Engineer: The site on methyl-accepting chemotaxis protein IV, from Gammaproteobacteria, is a long helical surface where hydrophobic side chains lie among serines and charged groups. How does a 93-residue minibinder cover the greasy parts while accommodating the polar ones?

Target sequence: MTHTMQEIATSSQKIGDIISVIDGIAFQTNILALNAAVEAARAGEQGRGFAVVAGEVRNLASRSAQAAKEIKGLIEESVNRVQQGSKLVNNAAATMIDIVSSVTRVNDIMGEIASASEEQQRGLSRLHRLSARWIR

Starting binder: MKEKLKQVIAYLEGRIKDIEHVKKVVEKAKKRDKKIIKKLEKKFPDSPLAKALIKQEKKVLKLYDKIEKILDKEEKQLEELKKAVEEKLEEMS

Folding the sequences together gives this model.
């Protein structure tokens, strides 16, 4: 249970790190595509088609940054909910251990009561035999 | 304590659902990347600028693949944990 929660937190951190790299690449790609669009515009008719595709790459870079932000938000919100669930499971497990310990103590007390009752029975039987001898 | 275990199951189901949502976002993003790479390769196969853009988008695709692998592993672990909690809840019935 706790081990799995630690792995989930580690996985979420790794995804966050990967997202940071994606953001960096998106920024670099945006600049590269801008430079490519400028070079294409200087080439006239031949460059016009490339400039359109370079604009599409810049749009993609913006959408990649947006996707990274969405992924980060979903993952962070979800980690918080799973951590709450882990606390509930740990509390439930601790309560179960307390219940078992209490039942064990009751069984031990019942054994002591049974042993004391056996000693009382033997004592009464002994007294009963002595009394019967004296009355005869 | 029965109610607390049901709440845990609901939280785990919610996380699994969020993982599936993130997988869909990643899949859509990968599809857009692949489409642009294909267009650049087809229309501008000899352009050094196109090759540089393709290289950048291929790096992003590899990073999306890594995210998908992490999410697949986490989803499997969550399903196993959910099953364990469900079995404990049944023992209390």
């Amino acid at each position: 249970m706790t081990h799995t929660m630690q792995e989930i937190a580690t996985s979420s951190q790794k995804i966050g790190d990967i997202i940071s790299v994606i953001d960096g690449i998106a920024f670099q790609t945006n600049i590269l595509a801008l430079n490519a669009a400028v070079e294409a515009a200087r080439a006239g008719e031949q460059g016009r088609g490339f400039a359109v595709v370079a604009g599409e790459v810049r749009n993609l870079a913006s959408r990649s940054a947006q996707a990274a932000k969405e992924i980060k938000g979903l993952i962070e919100e979800s980690v918080n909910r799973v951590q709450q669930g882990s606390k509930l499971v740990n509390n439930a497990a601790a309560t179960m251990i307390d219940i078992v310990s209490s039942v064990t103590r009751v069984n031990d007390i019942m054994g002591e009561i049974a042993s004391a009752s056996e000693e009382q029975q033997r004592g009464l039987s002994r007294l009963h035999r002595l009394s019967a001898r004296w009355i005869r | 304590m029965k109610e607390k275990l049901k709440q845990v199951i609901a939280y785990l189901e919610g996380r699994i659902k969020d993982i599936e949502h993130v997988k869909k976002v990643v899949e859509k993003a990968k599809k857009r990347d692949k489409k642009i790479i294909k267009k650049l390769e087809k229309k501008f196969p000899d352009s050094p600028l196109a090759k540089a853009l393709i290289k950048q988008e291929k790096k992003v695709l590899k990073l999306y693949d890594k995210i998908e692998k992490i999410l697949d592993k986490e989803e499997k672990q969550l399903e196993e944990l959910k099953k364990a909690v469900e079995e404990k809840l049944e023992e209390m019935s």

Analyst: It lays two helices and their connecting loop along the site. All structures and binding effects here are inferred by computation, not observed.

Engineer: Take R15E, in the binder's first helix. R15 hydrogen-bonds to target S12 and S78 and packs against S78 and V82. Does the variant gain or lose affinity?

Analyst: It gains predicted affinity and becomes the baseline. E15 keeps the S78 bond and forms a salt bridge with target R81. An acid probably suits that positive neighbour better than another arginine does.

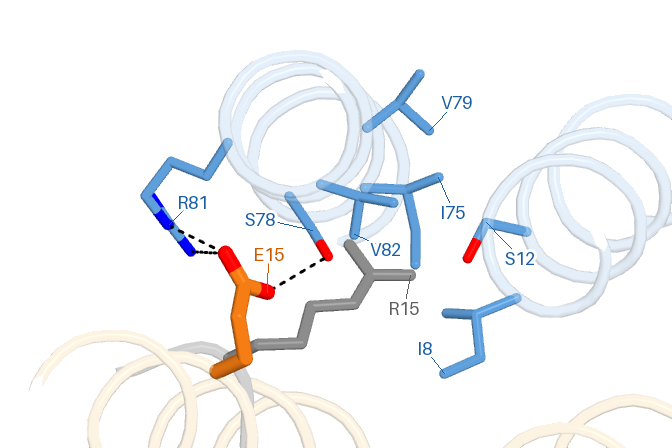
R15E near target S78, R81 and V82, with the old side chain gray, the new one orange and target residues blue. Here and below, any dashes link polar atoms that lie close in one sampled model; only those that persist from model to model count as bonds in the text.

Engineer: Next are Y11F, Q56E and Q77E. Y11 touches target M5, R81 and G85; Q56 touches I25 and T29; Q77 contacts T4 and I8 and hydrogen-bonds to E7. Would you expect these swaps to destabilise the complex?

Analyst: Yes, the modelled complex is greatly destabilised. F11 shifts to target V82 and V89, E56 only grazes the surface, and E77 has no lasting contact. Repulsion from target E7 is plausible, though no swap is isolated.

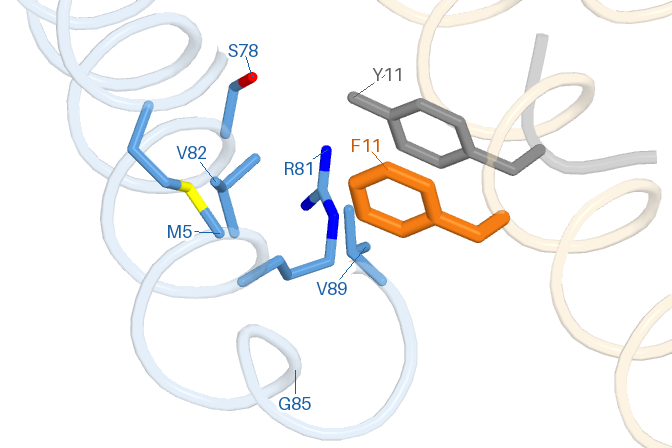
Y11F beside target M5, R81, V82, G85 and V89.

Engineer: Is binding lost with F44Y and V85M? Loop residue F44 rests on target G49, F50 and V53, while V85, in the second helix, touches target M1.

Analyst: No, predicted binding is about the same, and the baseline stays. Y44 keeps F50 and V53 and hydrogen-bonds to the backbone of G49 and F50; M85 also reaches target M96. The extra contacts bring no evident net benefit.

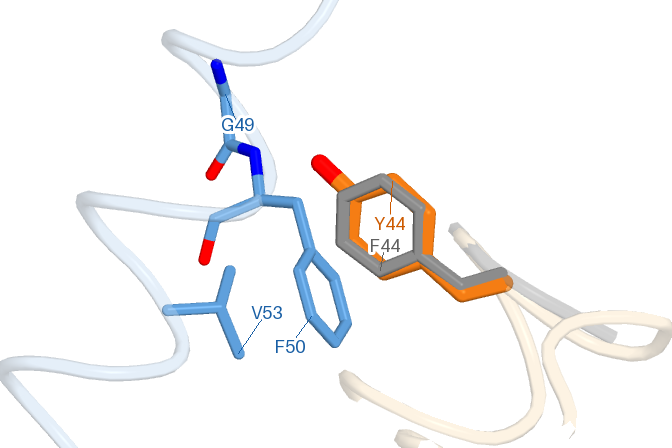
F44Y with target G49, F50 and V53.

Engineer: Would F44V with L71M hurt how the binder sticks? F44 covers that same patch, and L71 sits against target I15.

Analyst: Yes, it's predicted to hurt. V44 reaches only F50, while M71 still meets I15. Since tyrosine was tolerated, position 44 may need a broad ring, but L71M could contribute too.

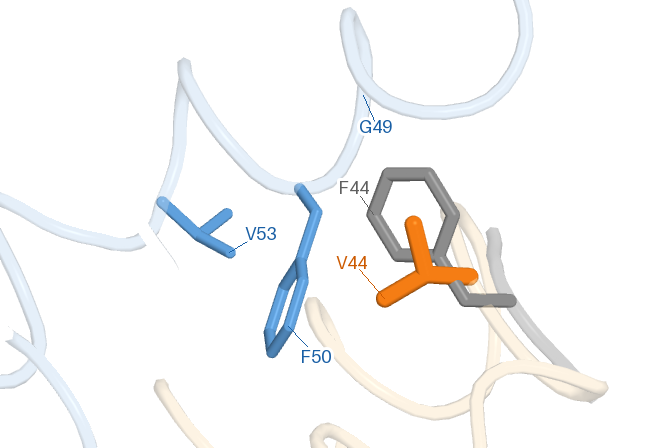
F44V beside target G49, F50 and V53.

Engineer: Would a variant with R32E and Q77G bind better or worse than the baseline? R32 lies against target R63, a like charge, and Q77 contacts target T4, I8 and E7.

Analyst: Worse, in the prediction. E32 forms a salt bridge with R63, but G77 scarcely reaches T4 and cannot keep the E7 bond. Losing that side chain, and putting flexible glycine in a helix, may outweigh the charge pairing.

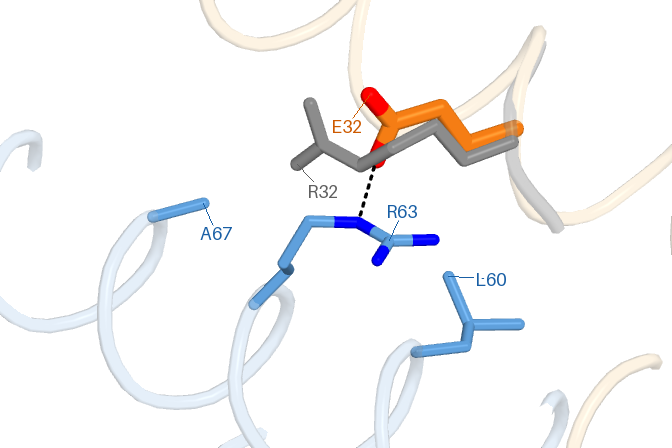
R32E near target L60, R63 and A67.

Engineer: Do H21W and V60L raise or lower affinity? H21 leans on target L74, and V60 on target I25.

Analyst: They lower predicted affinity. W21 trades L74 packing for a hydrogen bond to target E70, and L60 touches both I22 and I25. Binder I36, Q56 and E57 each lose a contact, so the added bulk may disturb the fit.

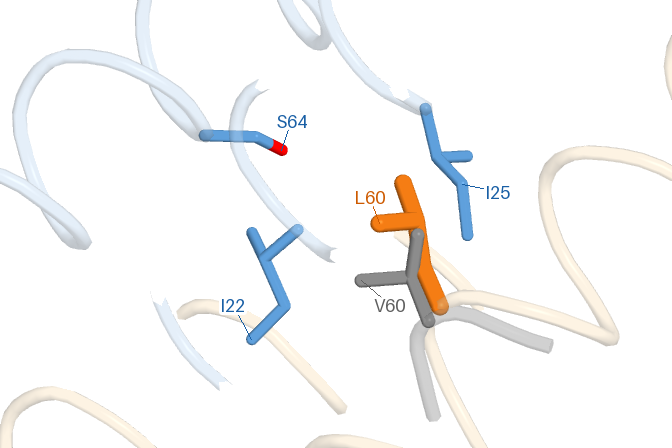
V60L among target I22, I25 and S64.

Engineer: D18 has a salt bridge with target R81. Would D18E destabilise the complex?

Analyst: No, predicted stability hardly changes, so the baseline stands. E18 only brushes target L74 and R81. The old bridge seems dispensable, perhaps because binder E15 already pairs with R81.

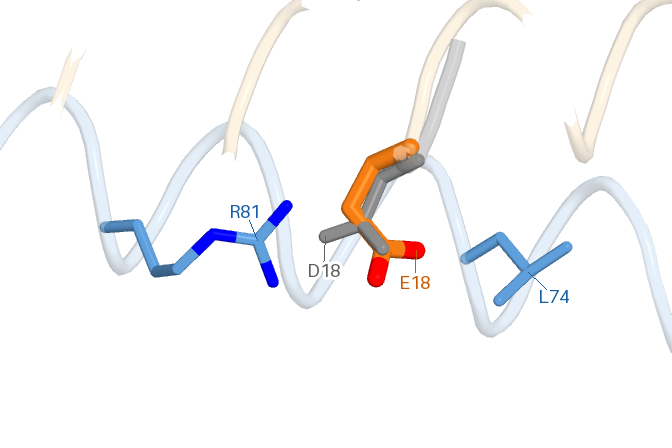
D18E near target L74 and R81.

Engineer: Is binding lost with E15D and L40V? E15 engages target S78 and R81, and L40 touches target V53.

Analyst: Yes, predicted binding declines sharply, and the model cannot place the binder reliably. Both side chains are shorter and may fall short of their partners, but there are no trustworthy contacts to check.

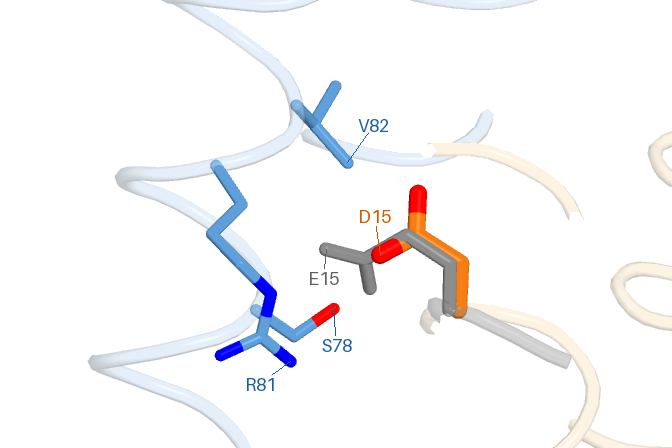
E15D, laid onto the earlier design's pose, with target S78, R81 and V82.

Engineer: Would R32F alone hurt binding? It replaces the arginine lying against target R63.

Analyst: Yes, it's expected to hurt. F32 packs against target L60 and R63, while binder K39, Q56 and K59 each lose a contact and others appear. This doesn't clearly explain the result, but removing a like charge is evidently not enough.

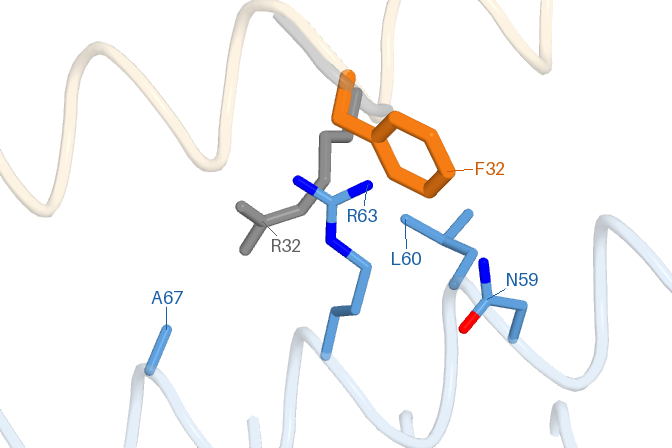
R32F beside target N59, L60, R63 and A67.

Engineer: Would D18W with Q77H bind better or worse? D18 pairs with target R81; Q77 touches target T4 and I8 and bonds to E7.

Analyst: Much worse, by prediction. W18 lies on L74 and R81 without a salt bridge, and H77 keeps the E7 bond but loses the packing. Since D18E shed the bridge harmlessly, tryptophan's bulk or the change at 77 is the likelier cause.

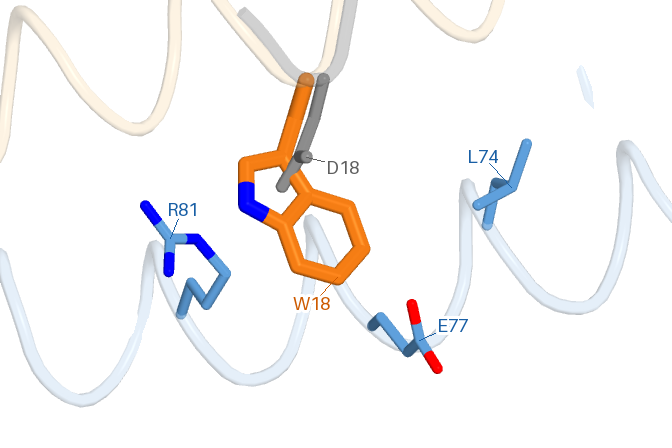
D18W with target L74, E77 and R81.

Engineer: K39 touches target V53 and forms a salt bridge with target E56. Does K39V gain or lose affinity?

Analyst: It loses predicted affinity. V39 retains V53 but cannot pair with E56. Lysine probably fits because its carbon chain covers the valine while its charged tip reaches the acid.

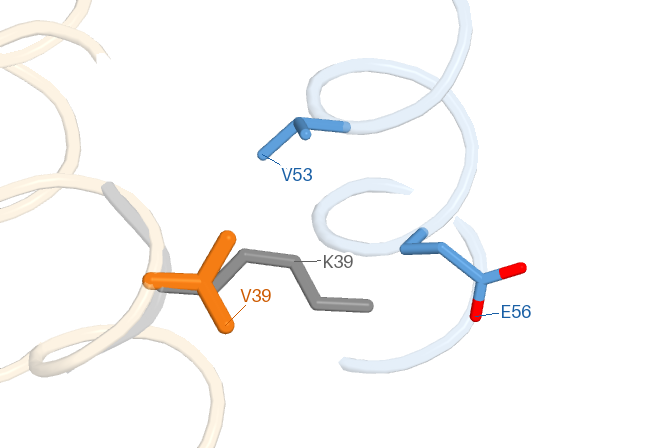
K39V beside target V53 and E56.

Engineer: Would Q56A and E74L destabilise the complex? Q56 rests on target I25 and T29; E74 contacts target I8 and hydrogen-bonds to S11 and S12.

Analyst: Yes, severely in the prediction, with no dependable binding arrangement. Leucine cannot hydrogen-bond to those serines and alanine offers little reach, so either swap could be responsible.

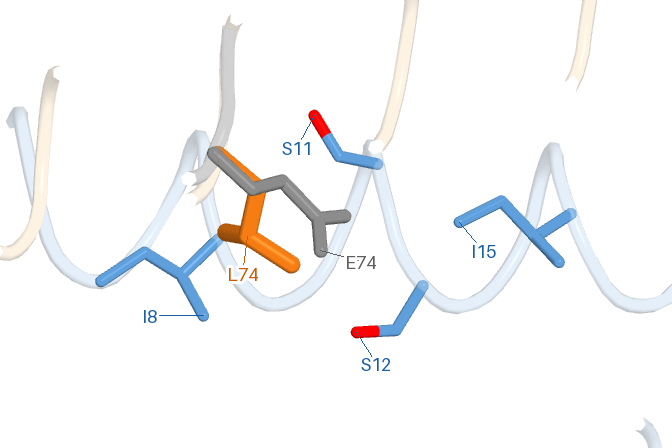
E74L near target I8, S11, S12 and I15.

Engineer: Is binding lost with L71M and K88V? L71 contacts target I15, and K88 contacts target M96.

Analyst: Yes, modelled binding declines. Both new residues keep their partners, but binder I67 loses I15 and E74 loses its bonds to target S12. Both variants containing L71M fare worse, hinting that leucine's shape matters, though neither isolates it.

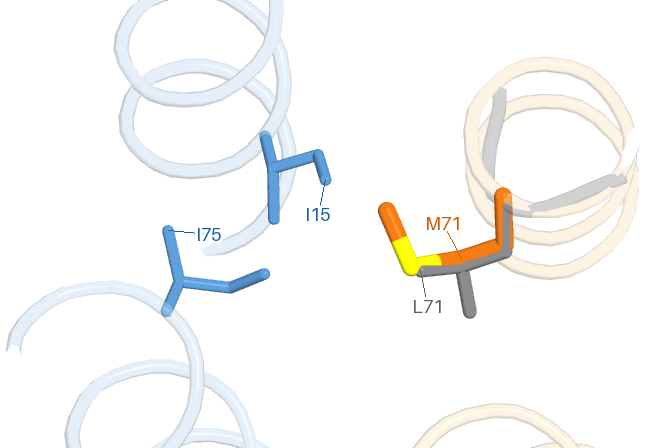
L71M with target I15 and I75.

Engineer: Would S47R and V60E hurt how it sticks? S47, in the loop, just grazes target F50, and V60 packs against target I25.

Analyst: No, they should help, according to the prediction, and this becomes the baseline. R47 lies on F50 and hydrogen-bonds to the backbone of target Q46. E60 touches target I22 and hydrogen-bonds to S64, which neither valine nor leucine could do. Both plausibly pair packing with a polar anchor, and the credit can't be divided.

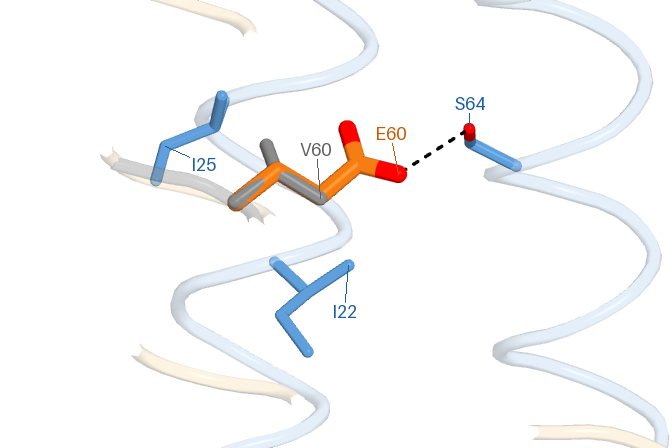
V60E among target I22, I25 and S64.

Engineer: Would V8I, D18I and V22M together bind better or worse? V8 touches target L88 and V89, D18 pairs with R81, and V22 touches I71 and L74.

Analyst: Better, in the model, so all three carry forward. I8 adds target M1, I18 packs against target L74, E77 and S78, and M22 keeps valine's partners. Fuller hydrophobic coverage probably helps, though no swap is isolated. The gain comes despite binder E74 losing its S12 bonds, so those appear inessential.

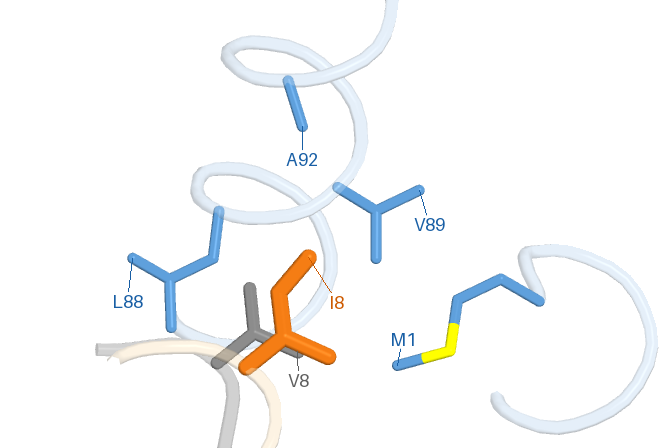
V8I beside target M1, L88, V89 and A92.

Engineer: Do V25I and L53E gain or lose affinity? V25 sits on target A67, E70 and I71, and L53 on target L32, A33 and V57.

Analyst: They lose predicted affinity. I25 drops E70, and E53 keeps V57 but exchanges L32 and A33 for T29. Binder L49 and A50 also leave target F50. A charge in this hydrophobic patch is the likelier problem, although V25I may contribute.

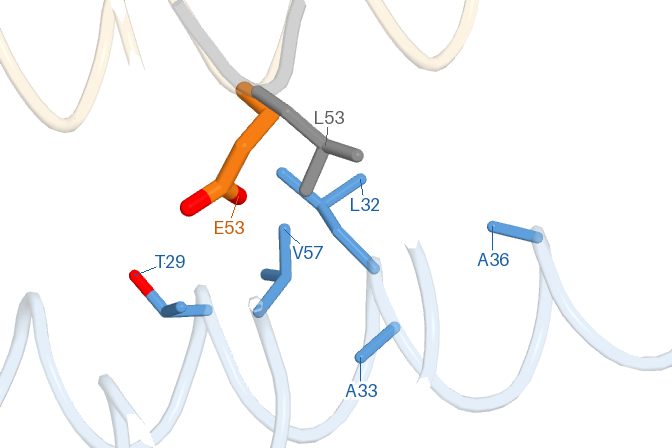
L53E near target T29, L32, A33, A36 and V57.

Engineer: Would R47M, A50M and I67S destabilise the complex? R47 and A50 both touch target F50, while I67 spans target I15, I18 and I19.

Analyst: Yes, the computed complex is less stable. Both methionines still meet F50, but S67 hardly reaches the isoleucines. A small polar residue probably leaves that greasy surface poorly covered, though the other swaps aren't cleared.

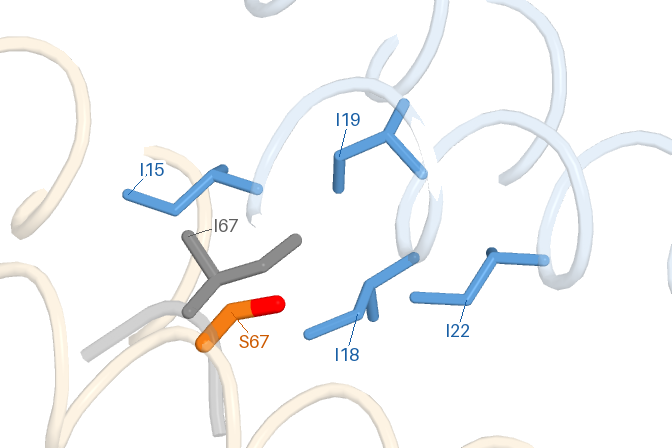
I67S with target I15, I18, I19 and I22.

Engineer: Is binding lost with L40N, I67L and I70V? L40 touches target V53, I67 those three isoleucines, and I70 target S11, K14 and I15.

Analyst: Yes, predicted binding falls a long way. L67 keeps its partners, V70 retains only I15, and N40 puts a polar amide against V53, which binder K39 no longer touches. Reduced coverage and mismatched polarity may add up.

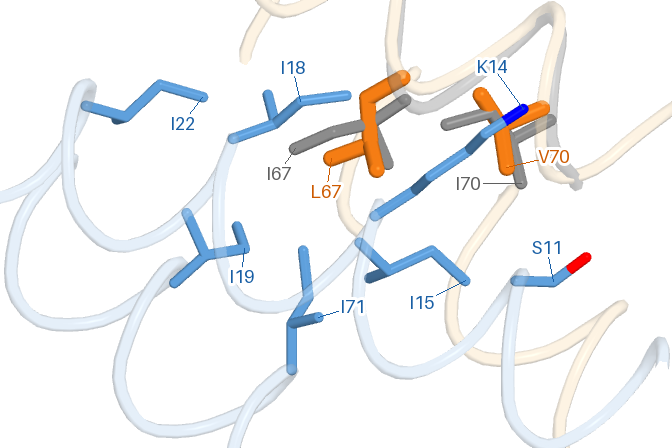
I67L and I70V beside target S11, K14, I15, I18, I19 and I22.

Engineer: Which design comes out best overall?

Analyst: The one carrying V8I, R15E, D18I, V22M, S47R and V60E. It is predicted to bind far better than the start, with a confidently modelled interface.

Final binder: MKEKLKQIIAYLEGEIKIIEHMKKVVEKAKKRDKKIIKKLEKKFPDRPLAKALIKQEKKELKLYDKIEKILDKEEKQLEELKKAVEEKLEEMS

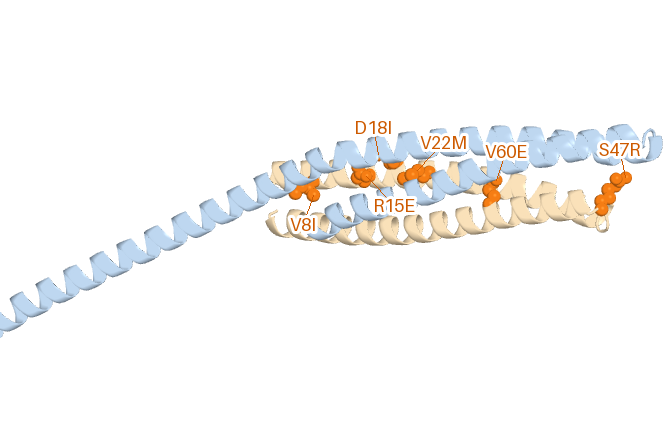
The whole final complex, with the target pale blue, the binder pale orange and side chains that differ from the start as orange spheres.

Engineer: What does this target want from a binder?

Analyst: The predictions favor hydrophobic coverage along both helices. That means binder I8 on target L88 and V89, I18 and M22 around target L74, L40 on target V53, and L53 on target L32, A33 and V57. Binder I67, I70 and L71 gather around target I15, while the loop suits an aromatic ring at 44 against target F50 and V53.

They also favor long polar side chains that reach specific partners: binder E15 to target S78 and R81, K39 to target E56, E60 to target S64, E74 to target S11, and Q77 to target E7. Swaps made alone support E15, K39 and keeping R32 over phenylalanine; the other preferences rest on grouped swaps and contacts.

The predictions argue against shortening these side chains, putting polar groups at 40, 53 or 67, adding tryptophan at 18 or 21, or replacing Q77. An extra contact or a removed like charge does not by itself make a better predicted binder.